The target was an amino acid aminotransferase from Bacteroidota.

Target sequence: MKKLFILLCMTVSSFVASAQSANTFGKEINDKKAIEASALPAKMGDKTEMEAKVSGTVESVCQVKGCWMKVKLDNGETMRVMFKDYGFFVPKDIAGKTVVFEGEAQKKMVPVEHLQHYAKDAGQSKEEIAKITEPKQELTFIADGVLVK

Starting antibody Fv, numbered sequentially along each chain: VH: DVQLQESGPSLVKPSQTLSLTCSVTGDSVSDDVNSWIRKFPGNRLEYMGFVFFFFDNNYNPSLKSRISITRDTSKNQYYLDLNSVTTEDTATYYCANLPTPYWGQGTLVTVSA VL: DIVLTQSPATLSVTPGNSVSLSCRASQSVKDHLHWYQQKSHESPRLLIKYAKEPLSGIPSRFSGSGSGTDFTLSINSVETEDFGMYFCQQWIKKPATFGGGTKLEIK

Folding the sequences together gives this model.
């Protein structure tokens, strides 16, 4: 048996890895050493920003072009995941799927105009949107890359 | 495929407003991050800014008082307005979108008396 | 603003030889460094994203390396179609900035 057959088997294994990366958006990332999304608030503690790789379940996606997603936390809470400088988007049909994403968790003040835009993207009524009058401090995440499982 | 095409004047006088149009085919401007980039003589590139949704404008701070990027979804076009131009604004202007890196062909604009 | 310094400004090479193009950042950009090619009379195109990730359809002779402040674009066995300008670009911090470019030309 020639060494050439061993090299071909190794390239086939690389093919399988490349097929996994076909579901990667933005920066190419893997699923190793991701923390659960539900653990992120506790790991963040007092910090206003923290780099992390996170795994979680998508609750919803922006229906305009996939420009943000909400990822489930504990107790019905969610975290909005935005994409670095809008350099990439995710598929609109990934609600319910597990994702891994890497980037920066942030606690920041979200202005009224942004909260109203997100409510409109989520299909809320004019009456519900009009009730949004104050900025809100939220846990958010700016992802450099997303892997959809 | 997405295609972008710049159009507008090739010559503008100092102190006037430079106005350019980007015509987009193959996608909707309402769904894209619509950006402008320029290349000066001597090959220096400058990212000018973008618009995404009607309230997420992001302009290069060096241009913020002079630049406006707007769009018309009914024509599937977006626009650059650069006020109070000088000869230093002579450049090739490109429209480009994010997240896909499609660029227009570029249009040379000369600012000269 | 983050300043990107590209060197050399001009690189003359005989087709078939290999070259390396340097980009240095004034502060860390981590891996948020991208490489563009612009051939004569064409618009720029993205070759390498995030320092090391070639776009689909980019010839395998192009590769990127580095992180932090020091980055390299390598072209193995330069072909005549490769002559033109090469720019690095960062977008870790607004505004996005470009390097001054390296002109790759025939020797």
């Amino acid at each position: 048996m020639k060494k050439l057959f061993i090299l071909l088997c190794m390239t086939v294994s690389s093919f399988v890895a490349s097929a996994q990366s076909a579901n990667t958006f933005g920066k190419e990332i893997n699923d190793k050493k991701a923390i659960e999304a539900s653990a992120l608030p506790a790991k963040m503690g007092d910090k206003t920003e923290m780099e992390a790789k996170v795994s979680g379940t998508v609750e919803s996606v922006c229906q305009v072009k996939g420009c943000w997603m909400k990822v489930k936390l504990d107790n019905g809470e969610t975290m909005r995941v935005m994409f670095k400088d809008y350099g990439f988007f995710v598929p609109k049909d990934i609600a319910g799927k597990t994702v891994v994403f890497e980037g920066e968790a942030q606690k920041k003040m979200v202005p009224v105009e942004h909260l109203q835009h997100y409510a409109k993207d989520a299909g809320q009524s004019k009456e519900e949107i009009a009730k949004i009058t104050e900025p809100k401090q939220e846990l958010t995440f700016i992802a450099d890359g997303v892997l959809v499982k | 495929d997405v295609q972008l095409q710049e159009s507008g004047p090739s010559l503008v006088k100092p102190s006037q407003t430079l106005s350019l149009t980007c015509s987009v085919t193959g996608d909707s401007v309402s769904d894209d991050v619509n950006s402008w980039i320029r290349k000066f003589p001597g090959n220096r590139l400058e990212y000018m800014g973008f618009v995404f949704f009607f309230f997420d404008n992001n302009y290069n701070p060096s241009l913020k008082s002079r630049i406006s990027i707007t769009r018309d979804t009914s024509k599937n076009q977006y626009y650059l307005d650069l006020n109070s131009v000088t000869t230093e604004d002579t450049a090739t202007y490109y429209c480009a979108n994010l997240p896909t890196p499609y660029w227009g062909q570029g249009t040379l604009v000369t600012v000269s008396a | 603003d983050i300043v990107l310094t590209q060197s050399p400004a001009t690189l003359s090479v005989t087709p078939g030889n290999s070259v390396s193009l340097s980009c240095r950042a004034s502060q860390s950009v981590k891996d948020h460094l991208h490489w563009y090619q612009q051939k004569s009379h064409e618009s720029p195109r993205l070759l390498i994203k995030y320092a090391k990730e070639p776009l689909s359809g980019i010839p395998s002779r192009f590769s990127g390396s580095g992180s932090g402040t020091d980055f390299t674009l390598s072209i193995n066995s330069v072909e005549t179609e490769d002559f033109g300008m090469y720019f690095c670009q960062q977008w870790i911090k607004k505004p996005a900035t470009f390097g001054g470019g390296t002109k790759l030309e025939i020797k």

All structures and binding effects described here were predicted computationally, and none was measured.

## Trial 1

The mutations were VH V33->A + F52->W + F55->Y. V33 had packed against target Y86, F52 against target C67, Y86 and F89, and F55 against target H114 and H117. Predicted affinity decreased. The variant could not be placed reliably, so the cause remained unclear.

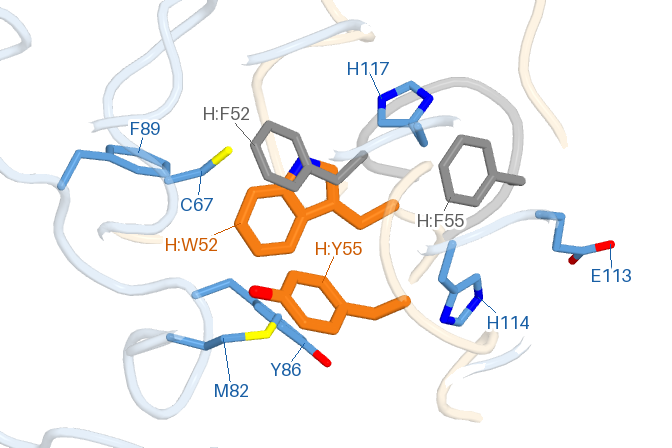
VH F52->W + F55->Y near target C67, Y86, F89, H114 and H117, with old side chains gray, new ones orange and target residues blue. Throughout, dashed lines are the polar contacts of just the one model drawn; the text counts only contacts that most of the models share.

## Trial 2

VH S30->T was combined with VL D31->G + Y50->H + E53->L. S30 had grazed target V64, D31 and Y50 had packed against target K27, and E53 had hydrogen-bonded to the target E28 backbone. The set was computed to be unfavorable. No dependable pose emerged, but glycine could not have kept the salt bridge from VL D31 to target K27, a possible cost.

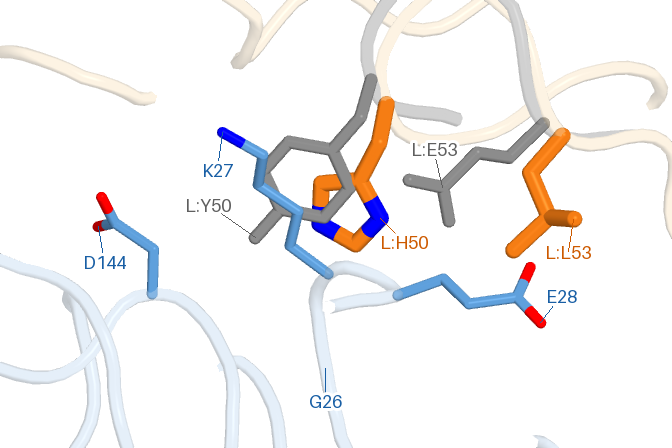
VL Y50->H + E53->L, overlaid on the parent pose near target G26, K27 and E28.

## Trial 3

This trial tested VH D32->L + F55->V + L98->I. D32 had formed a salt bridge with target K65, F55 had rested on target H114 and H117, and L98 had brushed target D85 and Y86. By the model, the variant was less likely to bind. Its contacts were uncertain, although depriving the lysine of an acidic partner may have contributed.

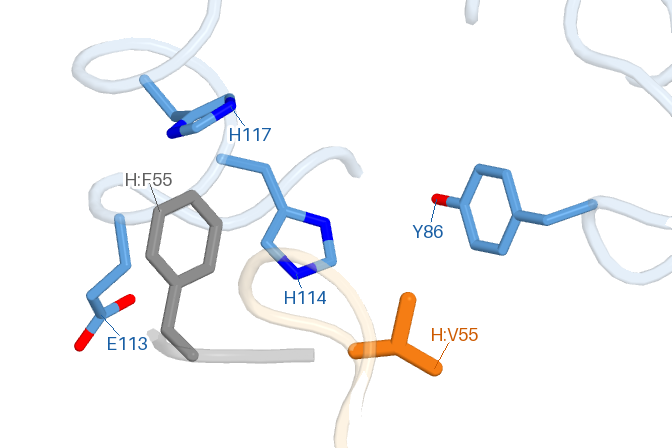
VH F55->V, overlaid on the parent pose near target H114 and H117.

## Trial 4

VH F52->Y + F53->S + F55->G accompanied VL I92->Y. The phenylalanines had together covered target V64, C67, Y86, F89, H114 and H117, while I92 had made a backbone hydrogen bond to target K84. The mutations were expected to hurt. Serine and glycine offered little nonpolar surface, but without a trustworthy pose that explanation stayed tentative.

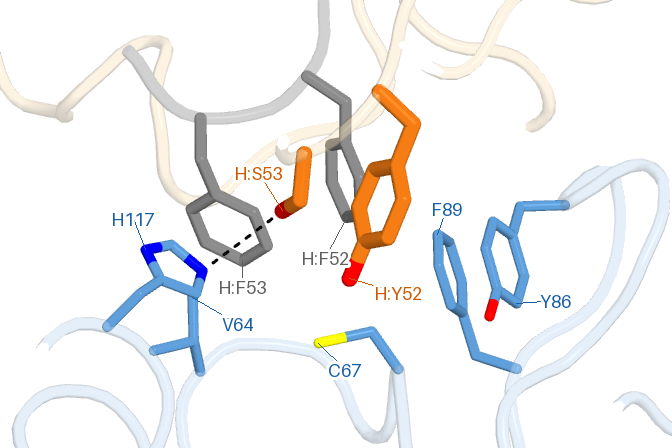
VH F52->Y + F53->S near target V64, C67, Y86 and F89.

## Trial 5

The variant carried VH F50->H + F55->S + D56->A and VL Y50->H. F50 had contacted target Y86, F55 target H114 and H117, and Y50 target K27; D56 had only skimmed target H114. Predicted affinity fell. No binding geometry was established, though replacing phenylalanines with polar residues may have weakened packing.

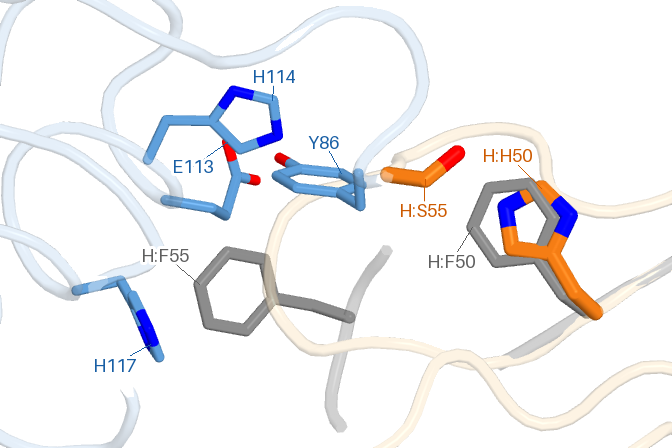
VH F50->H + F55->S, superposed on the parent pose near target Y86, H114 and H117.

## Trial 6

The mutations were VH D31->G + D32->N + D56->E. D31 and D32 had engaged target K65 through a backbone hydrogen bond and a salt bridge, respectively, and D56 had lain at the edge of target H114. The combination was computed to be unfavorable. The pose was unresolved, but losing the charge at VH 32 was again a plausible cause.

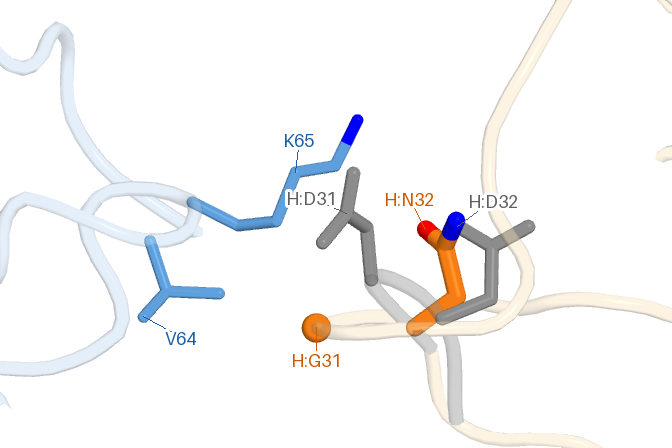
VH D31->G + D32->N beside target V64 and K65.

## Trial 7

This trial introduced VH D27->Y + D31->Q + D32->W + F55->N. The aspartates had clustered around target K65, and F55 had met target H114 and H117. The model rated the variant less likely to bind and gave it no clear placement. Bulky neutral residues probably suited the lysine poorly.

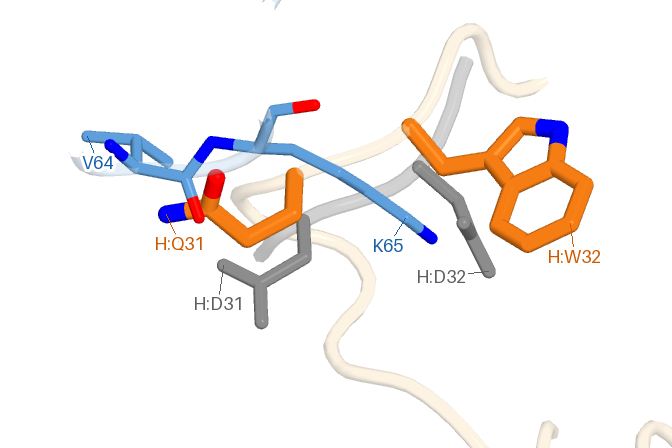
VH D31->Q + D32->W, superposed on the parent pose beside target V64 and K65.

## Trial 8

VH D31->Q + F55->L was paired with VL K30->N + Y50->W. D31 had contacted target K65, F55 target H114 and H117, and Y50 target K27, while K30 had formed a salt bridge with target E51. Predicted affinity decreased, and the starting design remained the parent sequence. Without a reliable pose, loss of that charge pair was only one candidate explanation.

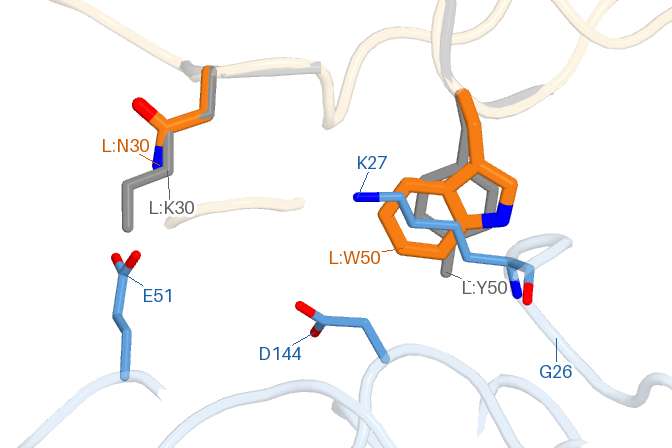
VL K30->N + Y50->W, overlaid on the parent pose near target K27 and E51.

## Trial 9

The mutations were VH D31->T + F53->A and VL E53->Q + A96->Y. VH D31 had engaged target K65, and VH F53 target V64, C67 and H117. VL E53 had bonded to the backbone of the similarly charged target E28, while A96 had no persistent contact. Predicted affinity increased, and the variant became the parent sequence.

VL Q53 kept the hydrogen bond without the like charge, and VL Y96 packed against and hydrogen-bonded to target D85. VH T31 lay against target V64 and K65, whereas VH A53 made no lasting contact. Relieved repulsion and the new tyrosine bond plausibly outweighed the lost packing, though neither was tested alone.

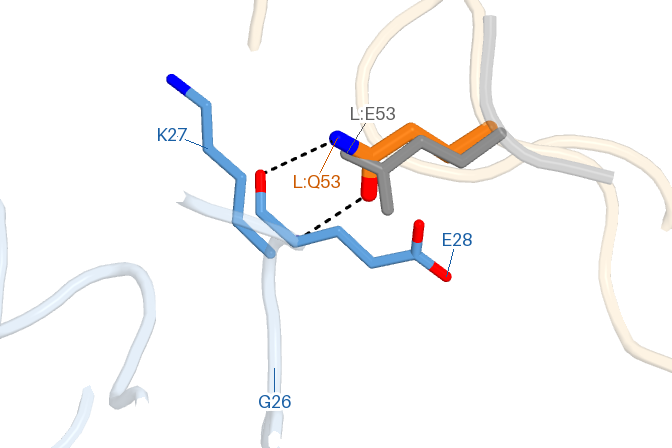
VL E53->Q beside target G26, K27 and E28.

## Trial 10

VH A53->V was combined with VL Y96->V. A53 had lacked a steady partner, whereas Y96 had packed against and bonded to target D85. The pair was computed to be strongly unfavorable and was dropped. No pose could be trusted, but valine lacked tyrosine's reach and hydroxyl, suggesting that the D85 interaction mattered.

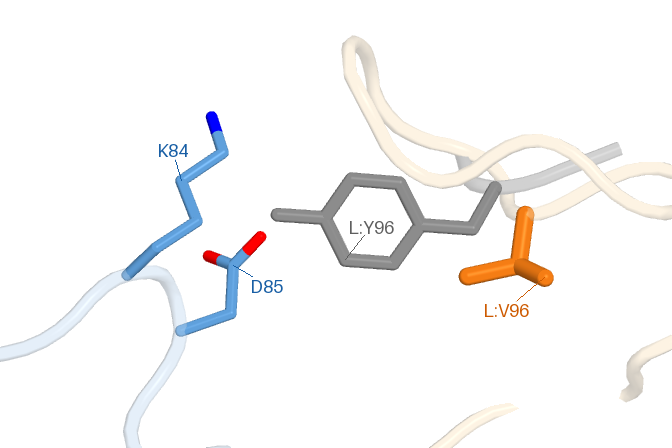
VL Y96->V beside target K84 and D85.

## Trial 11

This trial tested VH F54->N + P99->N. F54 had made no stable contact, and P99 had rested on target G87. By the model, the variant was more likely to bind, and both mutations were carried forward.

N54 also lacked steady contacts, and N99 only brushed target Y86 through F89. Elsewhere, VH D56 packed against and hydrogen-bonded to target Y86, VH F55 left that residue, and VL W91 gained a backbone hydrogen bond to target K84. The benefit may therefore have come indirectly, through loop adjustment.

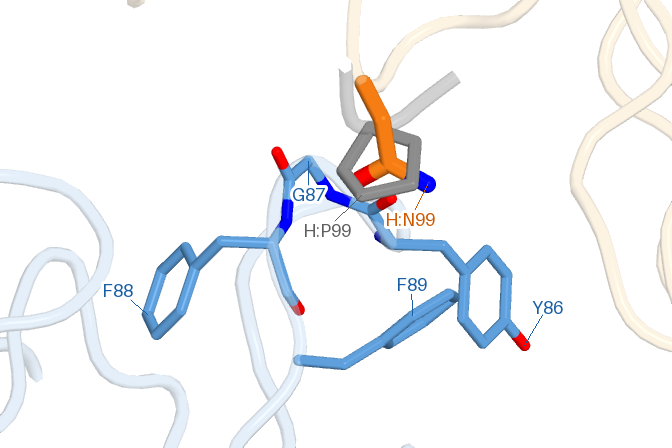
VH P99->N near target Y86, G87, F88 and F89.

## Trial 12

The variant carried VH T31->S and VL Y50->F. T31 had packed against target V64, and Y50 against target K27. The mutations were expected to hurt and were not kept. VL F50 still met K27 and VH S31 contacted target K65, but VH D32 lost its salt bridge to K65, which may have explained the decline.

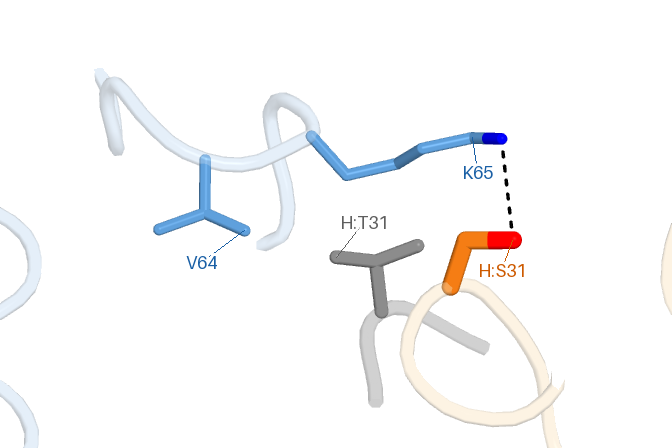
VH T31->S beside target V64 and K65.

## Trial 13

VH V33->G accompanied VL W91->S + I92->K. V33 had touched target Y86. W91 had covered target D85 and G87 and made a backbone hydrogen bond to target K84, which I92 had scarcely reached. The set was computed to be favorable and entered the parent sequence.

VL S91 preserved the backbone bond, and VL K92 formed a salt bridge with target E51. VL K30 also gained packing against E51, and VL H32 bonded to K84. These gains apparently outweighed lost packing at VH 31, 33 and 52 and a broken salt bridge between VH D27 and target K65, but no single mutation could be credited.

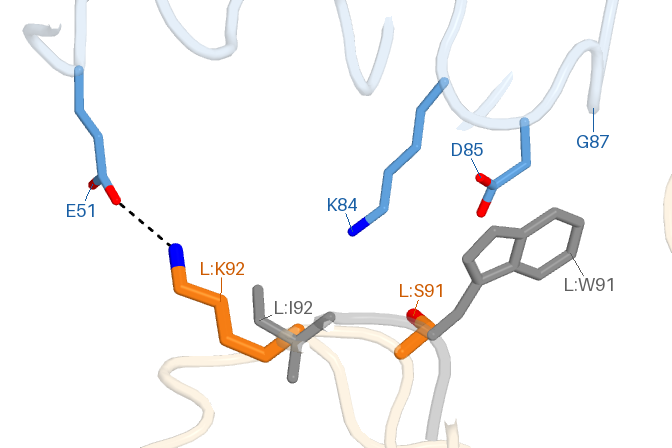
VL W91->S + I92->K near target E51, K84, D85 and G87.

## Trial 14

The mutations were VH F52->L and VL Q53->L + S91->N + Y96->M. F52 had packed against target Y86, while Q53, S91 and Y96 had hydrogen-bonded to target E28, K84 and D85, respectively. Predicted affinity decreased sharply, leaving the parent sequence unchanged.

In a shifted pose, VH L52 and VL N91 retained their partners, VL L53 disengaged, and VL M96 touched D85 without bonding. VL K92 gained a backbone bond to K84, but VL H32, K49 and K94 lost polar links to target K84, G26 and D85. The nonpolar replacements probably undermined this polar network.

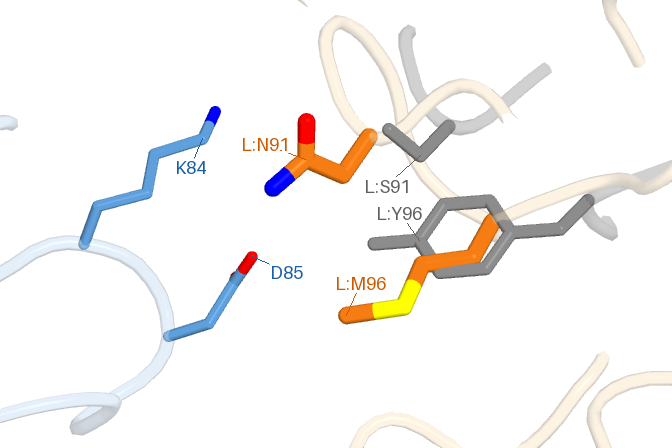
VL S91->N + Y96->M beside target K84 and D85.

## Trial 15

VH F52->V + D56->E + N99->D was combined with VL K92->Y. F52 had packed against target Y86 and D56 had bonded to it, N99 had touched target G87, and K92 had paired with target E51. By the model, the variant was far less likely to bind, and it was discarded.

The pose moved. VH V52 still met Y86, but VH E56 and F50 did not, and VH D99 lay against target G87 and F88. VL Y92 made a backbone bond to target K84 in place of the salt bridge, while VL H32 lost its K84 bond. Poorer engagement of both Y86 and E51 was a likely cause.

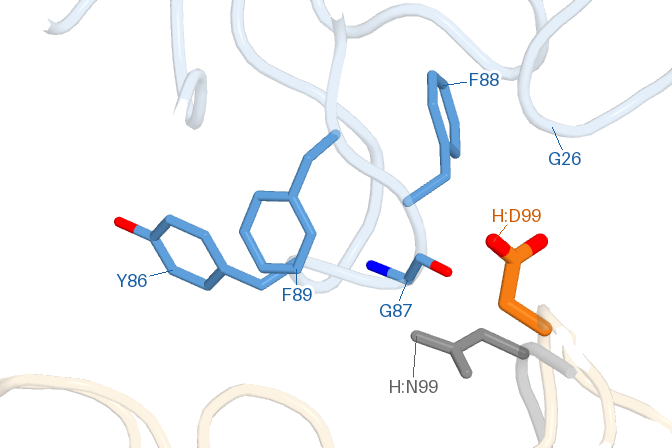
VH N99->D near target Y86, G87, F88 and F89.

## Final design

The best design came from trial 13 and combined the mutations of trials 9, 11 and 13. Its predicted affinity was far above that of the start, and its interface was modelled with moderate confidence.

Final sequence: VH: DVQLQESGPSLVKPSQTLSLTCSVTGDSVSTDGNSWIRKFPGNRLEYMGFVFANFDNNYNPSLKSRISITRDTSKNQYYLDLNSVTTEDTATYYCANLNTPYWGQGTLVTVSA VL: DIVLTQSPATLSVTPGNSVSLSCRASQSVKDHLHWYQQKSHESPRLLIKYAKQPLSGIPSRFSGSGSGTDFTLSINSVETEDFGMYFCQQSKKKPYTFGGGTKLEIK

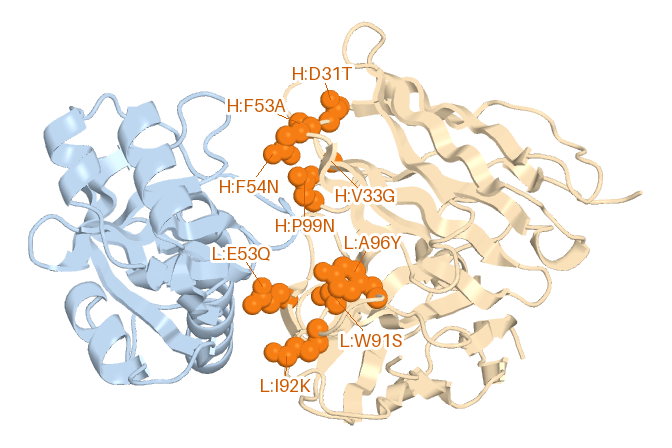
The final complex, with the target pale blue, the binder pale orange and side chains differing from the start as orange spheres.

Because mutations always came in groups, preferences at single positions remained inferences. The predictions favored a largely polar grip on the target loop from K84 to G87: VL H32 and S91 hydrogen-bonding to K84, VL K94 and Y96 offering a positive charge and a hydroxyl to D85, and VH F50, F52 and D56 giving Y86 aromatic packing and a short hydrogen-bond acceptor. Around this loop they favored complementary charges, with acids at VH 32 and VL 31 for target K65 and K27, and lysines at VL 30 and 92 for target E51. Neutral, polar glutamine at VL 53 appeared to suit target E28. The predictions argued against removing the VH 32 acid, placing an acid or leucine at VL 53, or exchanging VL Y96 for a nonpolar side chain.